Researcher: A lysine on a helical face of the flagellar biosynthesis regulator FlhF lies against two nonpolar side chains of our antibody Fv and pairs its charge with an aspartate.

The target sequence is: MLNFAYLDALEDDQSSARDSERQIYQKALDLINEAECGEASIGARSEAIHFNIRMWSFFMEDLARPDNACAAEFKAGFISVGIFVLKRLQAMRNDPKLDFTAVKEINETILAGLGRENENLS

The starting antibody is: VH: EVQLVESGGGVVQPGGSLRLSCAASGFTFSRSFMHWVRQAPGKGLEWVSVIYSGGFFIYYADSVKGRFSISRDDSKNSLYLQMNSLRTEDTALYYCAKSELSFSSEDRVIYGGMDVWGQGTTVTVSS VL: QSVLTQPPSASGTPGQRVTISCSGSSSNIGSFGVNWYQQLPGTAPKLLIYSNNQRPSGVPDRFSGSKSGTSASLAISGLQSEDEADYYCAADDSNLRVVFGGGTKLTVL

The predicted pose of the binder on its target:
């Protein structure tokens, strides 16, 4: 089990915690880009799906914690996005015609928001 | 204690419009996914629409897409269905329902069924 | 035409076990969990089974669900007269809509 509590313990250093979150999202995107490559290896799609399911699953679990300080309105929206992404990824496992476009756009939007959040903390 | 109460049904001619409301109580409405499901007289259940928590993800059955609009107002714990360009085949008892979507990290499975339903409100479309 | 296929009727005698089938495709039951609803005459549907085989609080353990591939089954053991109802299966599909089966009218003889 990946333990997002480890990443939360690093939040005392806001820059380090945000770098770790950005690295996880970047890895998720890198796997997607590798799976979309014309020379993609067999299993690249499955690896990208699996990693993105695990990443979003752990983020959903983290937001569900009783001590999470995020605003209720943000939690409701982010949980909704996570459920959409997880359902899309589940569908993609059994339908090779479904592509990563929606998941990729959402991951890119979140990654950009993490960069903006760090800049706004100054 | 968890309740959903629909209202706004009535009789309307084809091409007309109606707006249905659903008042929610006894649960955290803003975190719930809300559905409309209909049942024509003597027929089975037909899912109509869902609106996710936050209100940004909305899906419709093909039979109503472009004519119906689902919305929510979390400050009033209320769900709405605006029905335009009504047809005789839209005649049904309309239920609102909530799904409690939860995630199990052990199974990586999204749990979700429509666990609370209202009593329904009747829409009749006839000339 | 329902995307999910159920037999239109089923019957059994008190105390017996009855099963109701639900057939779909890889784009619904094959990808997502199956829910079952009970609708007693003149009432709103009630969630009976979610996520293939989970029972909400208050649903007796004589109701059970299962899924294999693109098919699902609801089993009712120890059949009782109050089980006479319509039963619907449901699942999400790959377009994130919800699809219902056509319903099965269960008669308790």

How should I read the comparisons?

Modeller: Both the structures and the changes in binding are computed, with nothing measured. H: and L: mark the antibody's heavy and light chains, and target residues have no prefix. Numbering is sequential along each chain.

Researcher: What does H:F57L+L:S26L do? H:F57 in CDR-H2 rests against S80, V81 and F84, while L:S26 in CDR-L1 grazes N94.

Modeller: This variant is predicted to bind far worse than the start, and no reliable pose emerges. Leucine may cover that largely nonpolar patch less well than a ring does, but the two mutations cannot be separated.

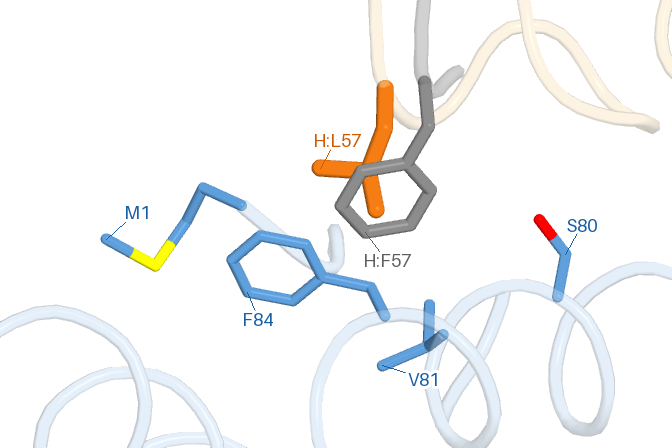
H:F57L beside S80, V81 and F84, with the old side chain gray, the new one orange and target residues blue. Throughout, dashed lines are the polar contacts of just the one model drawn; a bond that most other predictions lack is treated as absent in the text.

Researcher: And L:S31G+L:S94T+L:L96F? L:S31 hydrogen-bonds to N94. In CDR-L3, L:S94 brushes A91 and L:L96 lies against F84 and K87.

Modeller: Predicted binding is much weaker, so the starting design stays. The new contacts are uncertain. Glycine removes a hydroxyl that can bond to N94, and phenylalanine may fit poorly, so either could contribute.

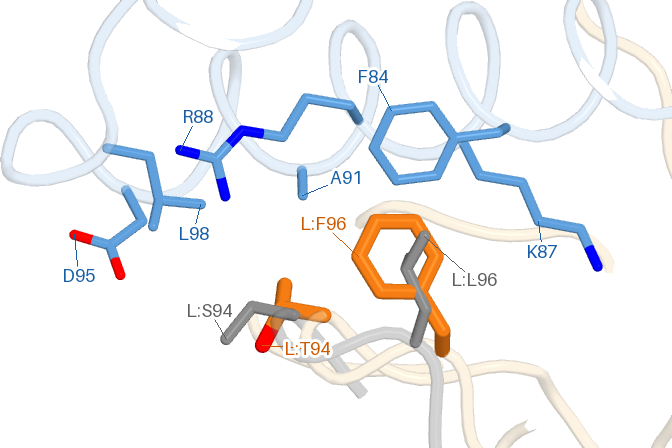
L:L96F and L:S94T with F84, K87, R88 and A91.

Researcher: H:R108 in CDR-H3 sits near R54, another positive charge. What happens with H:R108L+L:L96N, which also replaces the leucine on F84 and K87?

Modeller: It is predicted to bind better and becomes the best design so far. H:L108 settles against I53, while L:N96 only skims F84 and K87. Since the light chain loses contact, the gain probably comes from trading charge repulsion for nonpolar packing, though neither mutation appears alone.

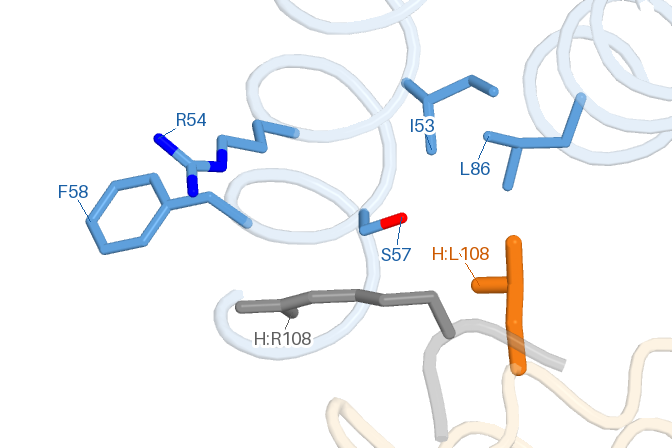
H:R108L with I53, R54, S57 and L86.

Researcher: What about H:S53V+H:G54F in CDR-H2? H:S53 hydrogen-bonds to the backbone of A76 and, through its own backbone, to S80. H:G54 just reaches A76.

Modeller: Predicted binding is far weaker than for the best design so far. H:V53 contacts A76 and S80, and H:F54 meets E73 and G77, but both hydrogen bonds go, as does the packing of H:Y52 against S80. Added bulk seems a poor substitute for this turn's close polar fit.

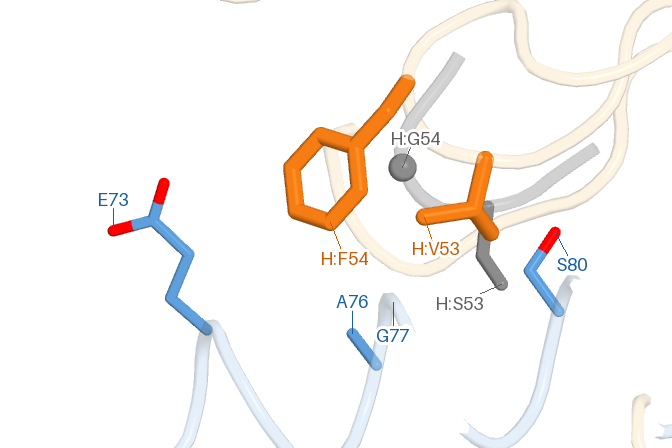
H:S53V and H:G54F with E73, A76, G77 and S80.

Researcher: How does H:L101R+L:S94G fare? H:L101 in CDR-H3 covers I79 and I83, and L:S94 has only glancing contact with A91.

Modeller: It is predicted to bind far worse and cannot be placed with confidence. A charge facing two isoleucines is a plausible cause, although glycine could also loosen CDR-L3.

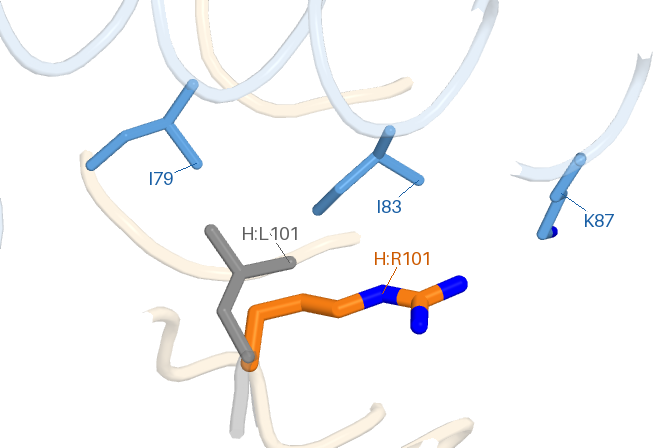
H:L101R laid onto the earlier design's pose, with I79, I83 and K87.

Researcher: H:L101Y+H:E106P replaces that same leucine on I79 and I83, plus a CDR-H3 glutamate with no lasting target contact. What follows?

Modeller: Predicted binding is stronger, and both mutations carry forward. H:Y101 rests on I83, and H:P106 still has no steady partner. Nearby, H:F103 gains S57 and L86, and H:L108 gains Q90, though L:F32 loses A91. Tyrosine keeps a nonpolar face toward I83 and proline restricts the backbone, so together they may seat the loop better.

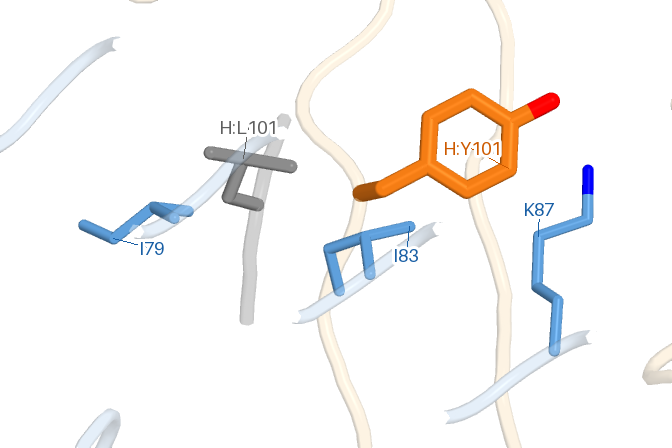
H:L101Y with I79, I83 and K87.

Researcher: What of H:F57W+L:G30S+L:D92Y? H:F57 contacts V81 and F84, the L:G30 backbone hydrogen-bonds to N94, and L:D92 in CDR-L3 lies against K87 in a salt bridge.

Modeller: That variant is predicted to bind much worse, with no dependable pose. Tyrosine cannot balance the lysine's charge as aspartate does, which is one likely cost. The larger tryptophan or the loss of glycine's flexibility could also matter.

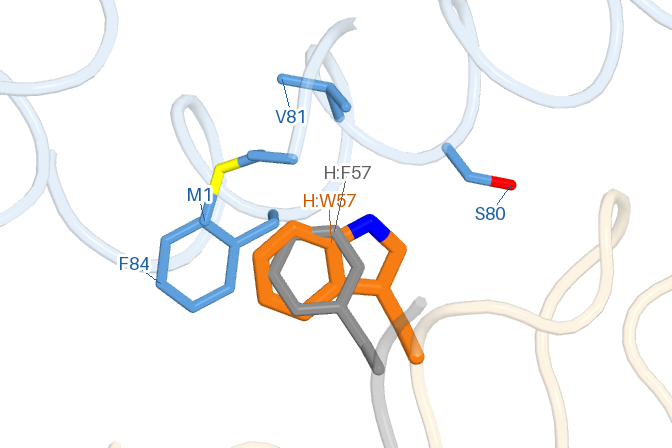
H:F57W with S80, V81 and F84.

Researcher: And H:L108N+L:F32L? H:L108 now touches I53, L86 and Q90, while L:F32 in CDR-L1 lies along K87 and Q90.

Modeller: Predicted binding is weaker, so neither is kept. L:L32 retains both partners, but H:N108 merely grazes S57. H:F103 loses S57 and L86, and H:I110 loses L86. New contacts form, including H:D107 against R54 and a backbone hydrogen bond from H:P106 to S57, but they apparently fail to repay the lost packing around L86.

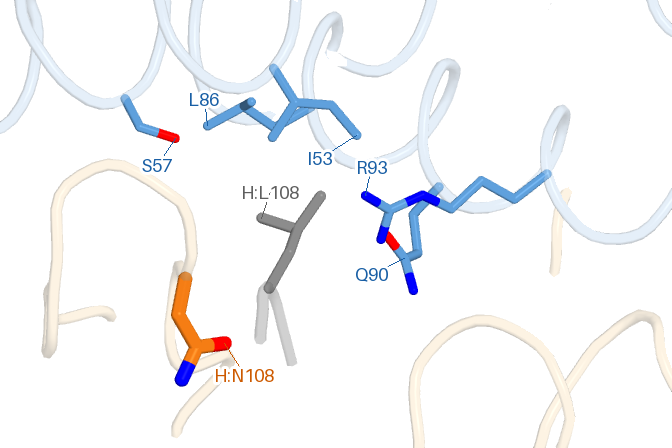
H:L108N with I53, S57, L86 and Q90.

Researcher: What does H:Y52F+H:F57L+H:L108I do? H:Y52 in CDR-H2 touches S80 and F84 and hydrogen-bonds to K87. H:F57 covers V81 and F84, and H:L108 meets I53, L86 and Q90.

Modeller: It is predicted to bind far worse, and its placement is unresolved. The mutations remove a hydroxyl, remove a ring and shift a branch point. Both variants containing H:F57L fare badly, which suggests that the ring matters, but each carries other changes.

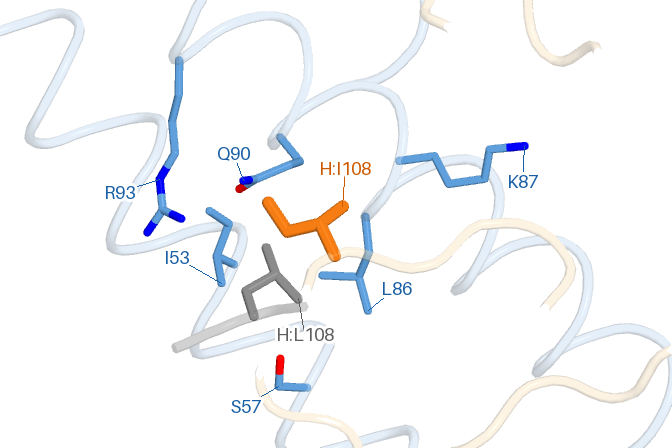
H:L108I laid onto the earlier design's pose, with I53, L86 and Q90.

Researcher: How about H:F56A+H:F103I+L:N96Y? H:F56 in CDR-H2 has no steady contact, H:F103 in CDR-H3 touches S57, M60, E61 and L86, and L:N96 skims F84 and K87.

Modeller: This is predicted to bind better, and all three join the best design so far. L:Y96 presses against F84 and K87 and hydrogen-bonds to the F84 backbone. H:I103 keeps S57 and L86, and H:A56 brushes S80. Among other shifts, H:R31 and H:F33 gain I79, while H:L108 loses packing against L86 and Q90. Tyrosine may help by combining a ring with a hydroxyl, which the earlier phenylalanine at that position lacks, but the gain belongs to the whole set.

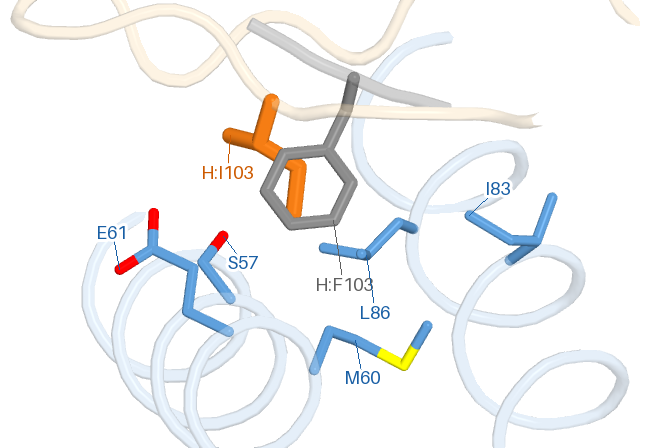
H:F103I with S57, M60, E61 and L86.

Researcher: What comes of H:Y101Q+H:V109Q+L:F32D? H:Y101 now rests on I83 and K87 and hydrogen-bonds to that lysine. H:V109 grazes Q90 and R93, and L:F32 covers K87, Q90 and A91.

Modeller: Predicted binding is much weaker. H:Q101 still touches I83, H:Q109 hydrogen-bonds to Q90, and L:D32 forms a salt bridge with K87. Two rings have left the lysine, however. Its long hydrocarbon stem may need their cover more than its tip needs another acid.

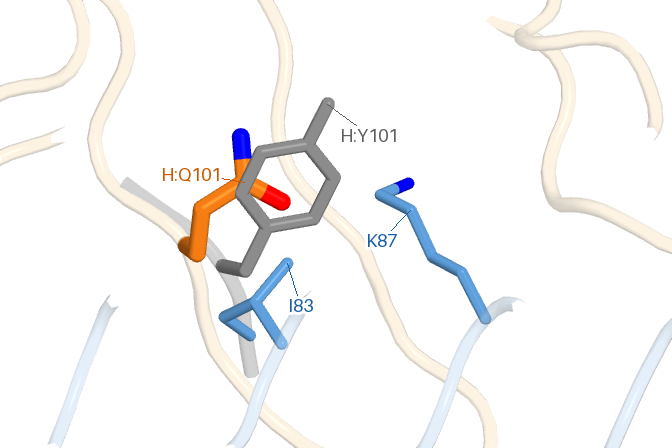
H:Y101Q with I83 and K87.

Researcher: And H:S30L+L:Q54K? H:S30 in CDR-H1 just reaches A76, while L:Q54 in CDR-L2 has no consistent partner.

Modeller: Predicted binding is essentially unchanged, and the pair is not kept. H:L30 contacts A72, E73 and A76, while L:K54 finds no steady contact. The added packing brings no evident benefit, and the contacts alone do not explain why.

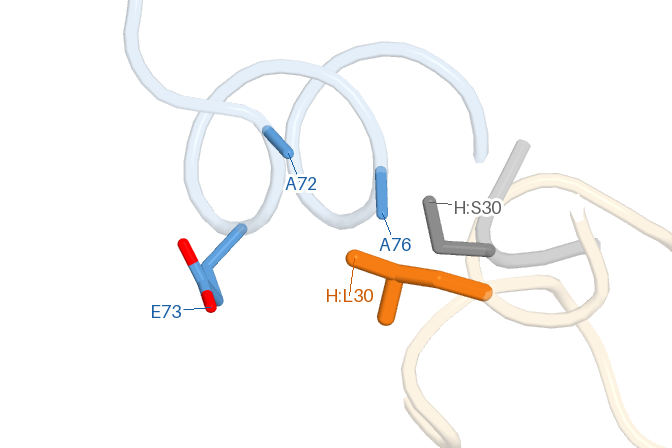
H:S30L with A72, E73 and A76.

Researcher: What about H:S30L+H:F33I+L:Y96N? Besides that serine near A76, it replaces a CDR-H1 ring on I79 and I83, and the tyrosine that covers F84 and K87 and bonds to the F84 backbone.

Modeller: It is predicted to bind far worse. H:L30 makes the same contacts as in the previous variant, but H:I33 scarcely reaches I83, and L:N96 only brushes its partners, without the hydrogen bond. H:Y101 also loses K87, and H:R31 loses I79. Since H:S30L appears tolerated in the previous pair, losing one or both rings is the likelier cause.

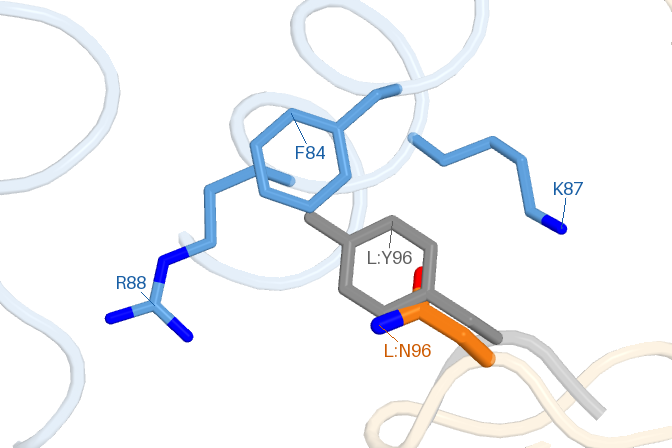
L:Y96N with F84, K87 and R88.

Researcher: How does H:V109H+H:I110Y+L:Y96M compare? In CDR-H3, H:V109 skims Q90 and R93, and H:I110 lies against L86, K87 and Q90. L:Y96 holds F84 and K87 as before.

Modeller: Here predicted binding is weaker, so the best design so far stands. H:H109 has no stable contact, and H:Y110 trades L86 for I83. L:M96 touches F84, K87 and R88 but lacks the hydrogen bond. Losing that bond or the L86 contact could account for the decline.

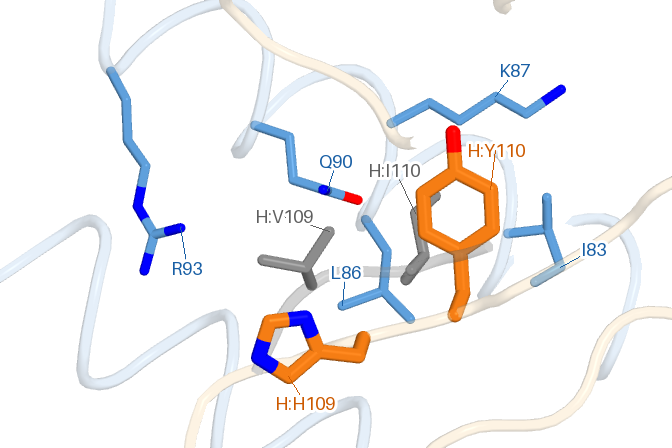
H:I110Y and H:V109H with I83, L86, K87, Q90 and R93.

Researcher: And H:I110P+L:D92E+L:S94T? These replace the isoleucine on L86, K87 and Q90, the aspartate paired with K87, and the serine grazing A91.

Modeller: The variant is predicted to bind about as well and is not carried forward. H:P110 keeps L86 and K87, and L:E92 preserves the salt bridge. L:T94 gains packing against A91 as L:F32 loses it. The main chemistry survives, and the smaller gains and losses may cancel.

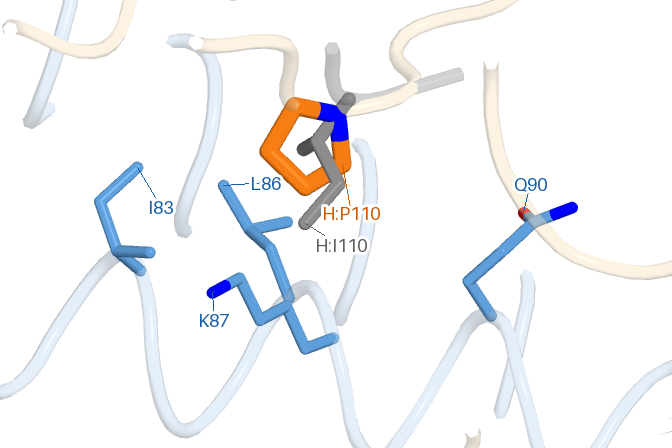
H:I110P with I83, L86, K87 and Q90.

Researcher: Which design is best overall?

Modeller: The one carrying H:F56A+H:L101Y+H:F103I+H:E106P+H:R108L+L:L96Y. It is predicted to bind far better than the start, with a confidently modelled interface.

Its sequence is: VH: EVQLVESGGGVVQPGGSLRLSCAASGFTFSRSFMHWVRQAPGKGLEWVSVIYSGGAFIYYADSVKGRFSISRDDSKNSLYLQMNSLRTEDTALYYCAKSEYSISSPDLVIYGGMDVWGQGTTVTVSS VL: QSVLTQPPSASGTPGQRVTISCSGSSSNIGSFGVNWYQQLPGTAPKLLIYSNNQRPSGVPDRFSGSKSGTSASLAISGLQSEDEADYYCAADDSNYRVVFGGGTKLTVL

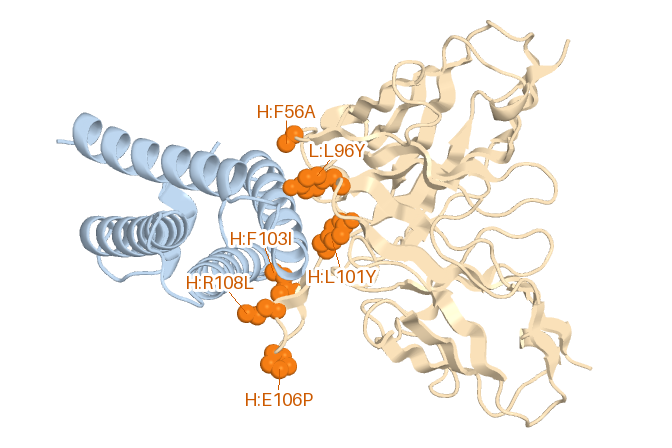
The whole final complex, with the target pale blue, the antibody pale orange and side chains that differ from the start as orange spheres.

Researcher: What does this target want from a binder?

Modeller: The mutations come in groups, so individual preferences are inferences. The predictions favor surrounding K87 with rings and hydroxyls: H:Y101, L:F32 and L:Y96 lie against it, while H:Y52 and H:Y101 hydrogen-bond to it. L:D92 supplies the opposite charge, and glutamate appears acceptable there.

They also favor aromatic cover for I79, V81, I83 and F84, notably from H:F33 and H:F57, with L:Y96 bonding to the F84 backbone. Nonpolar side chains at H:I103, H:L108 and H:I110 suit the surface around I53 and L86. Small residues make hydrogen bonds at either end, H:S53 with A76 and S80, and L:G30 and L:S31 with N94.

The predictions argue against positive charge near R54 or directly over I83, bulk at H:S53 and H:G54, and trading the rings around K87 for smaller polar side chains.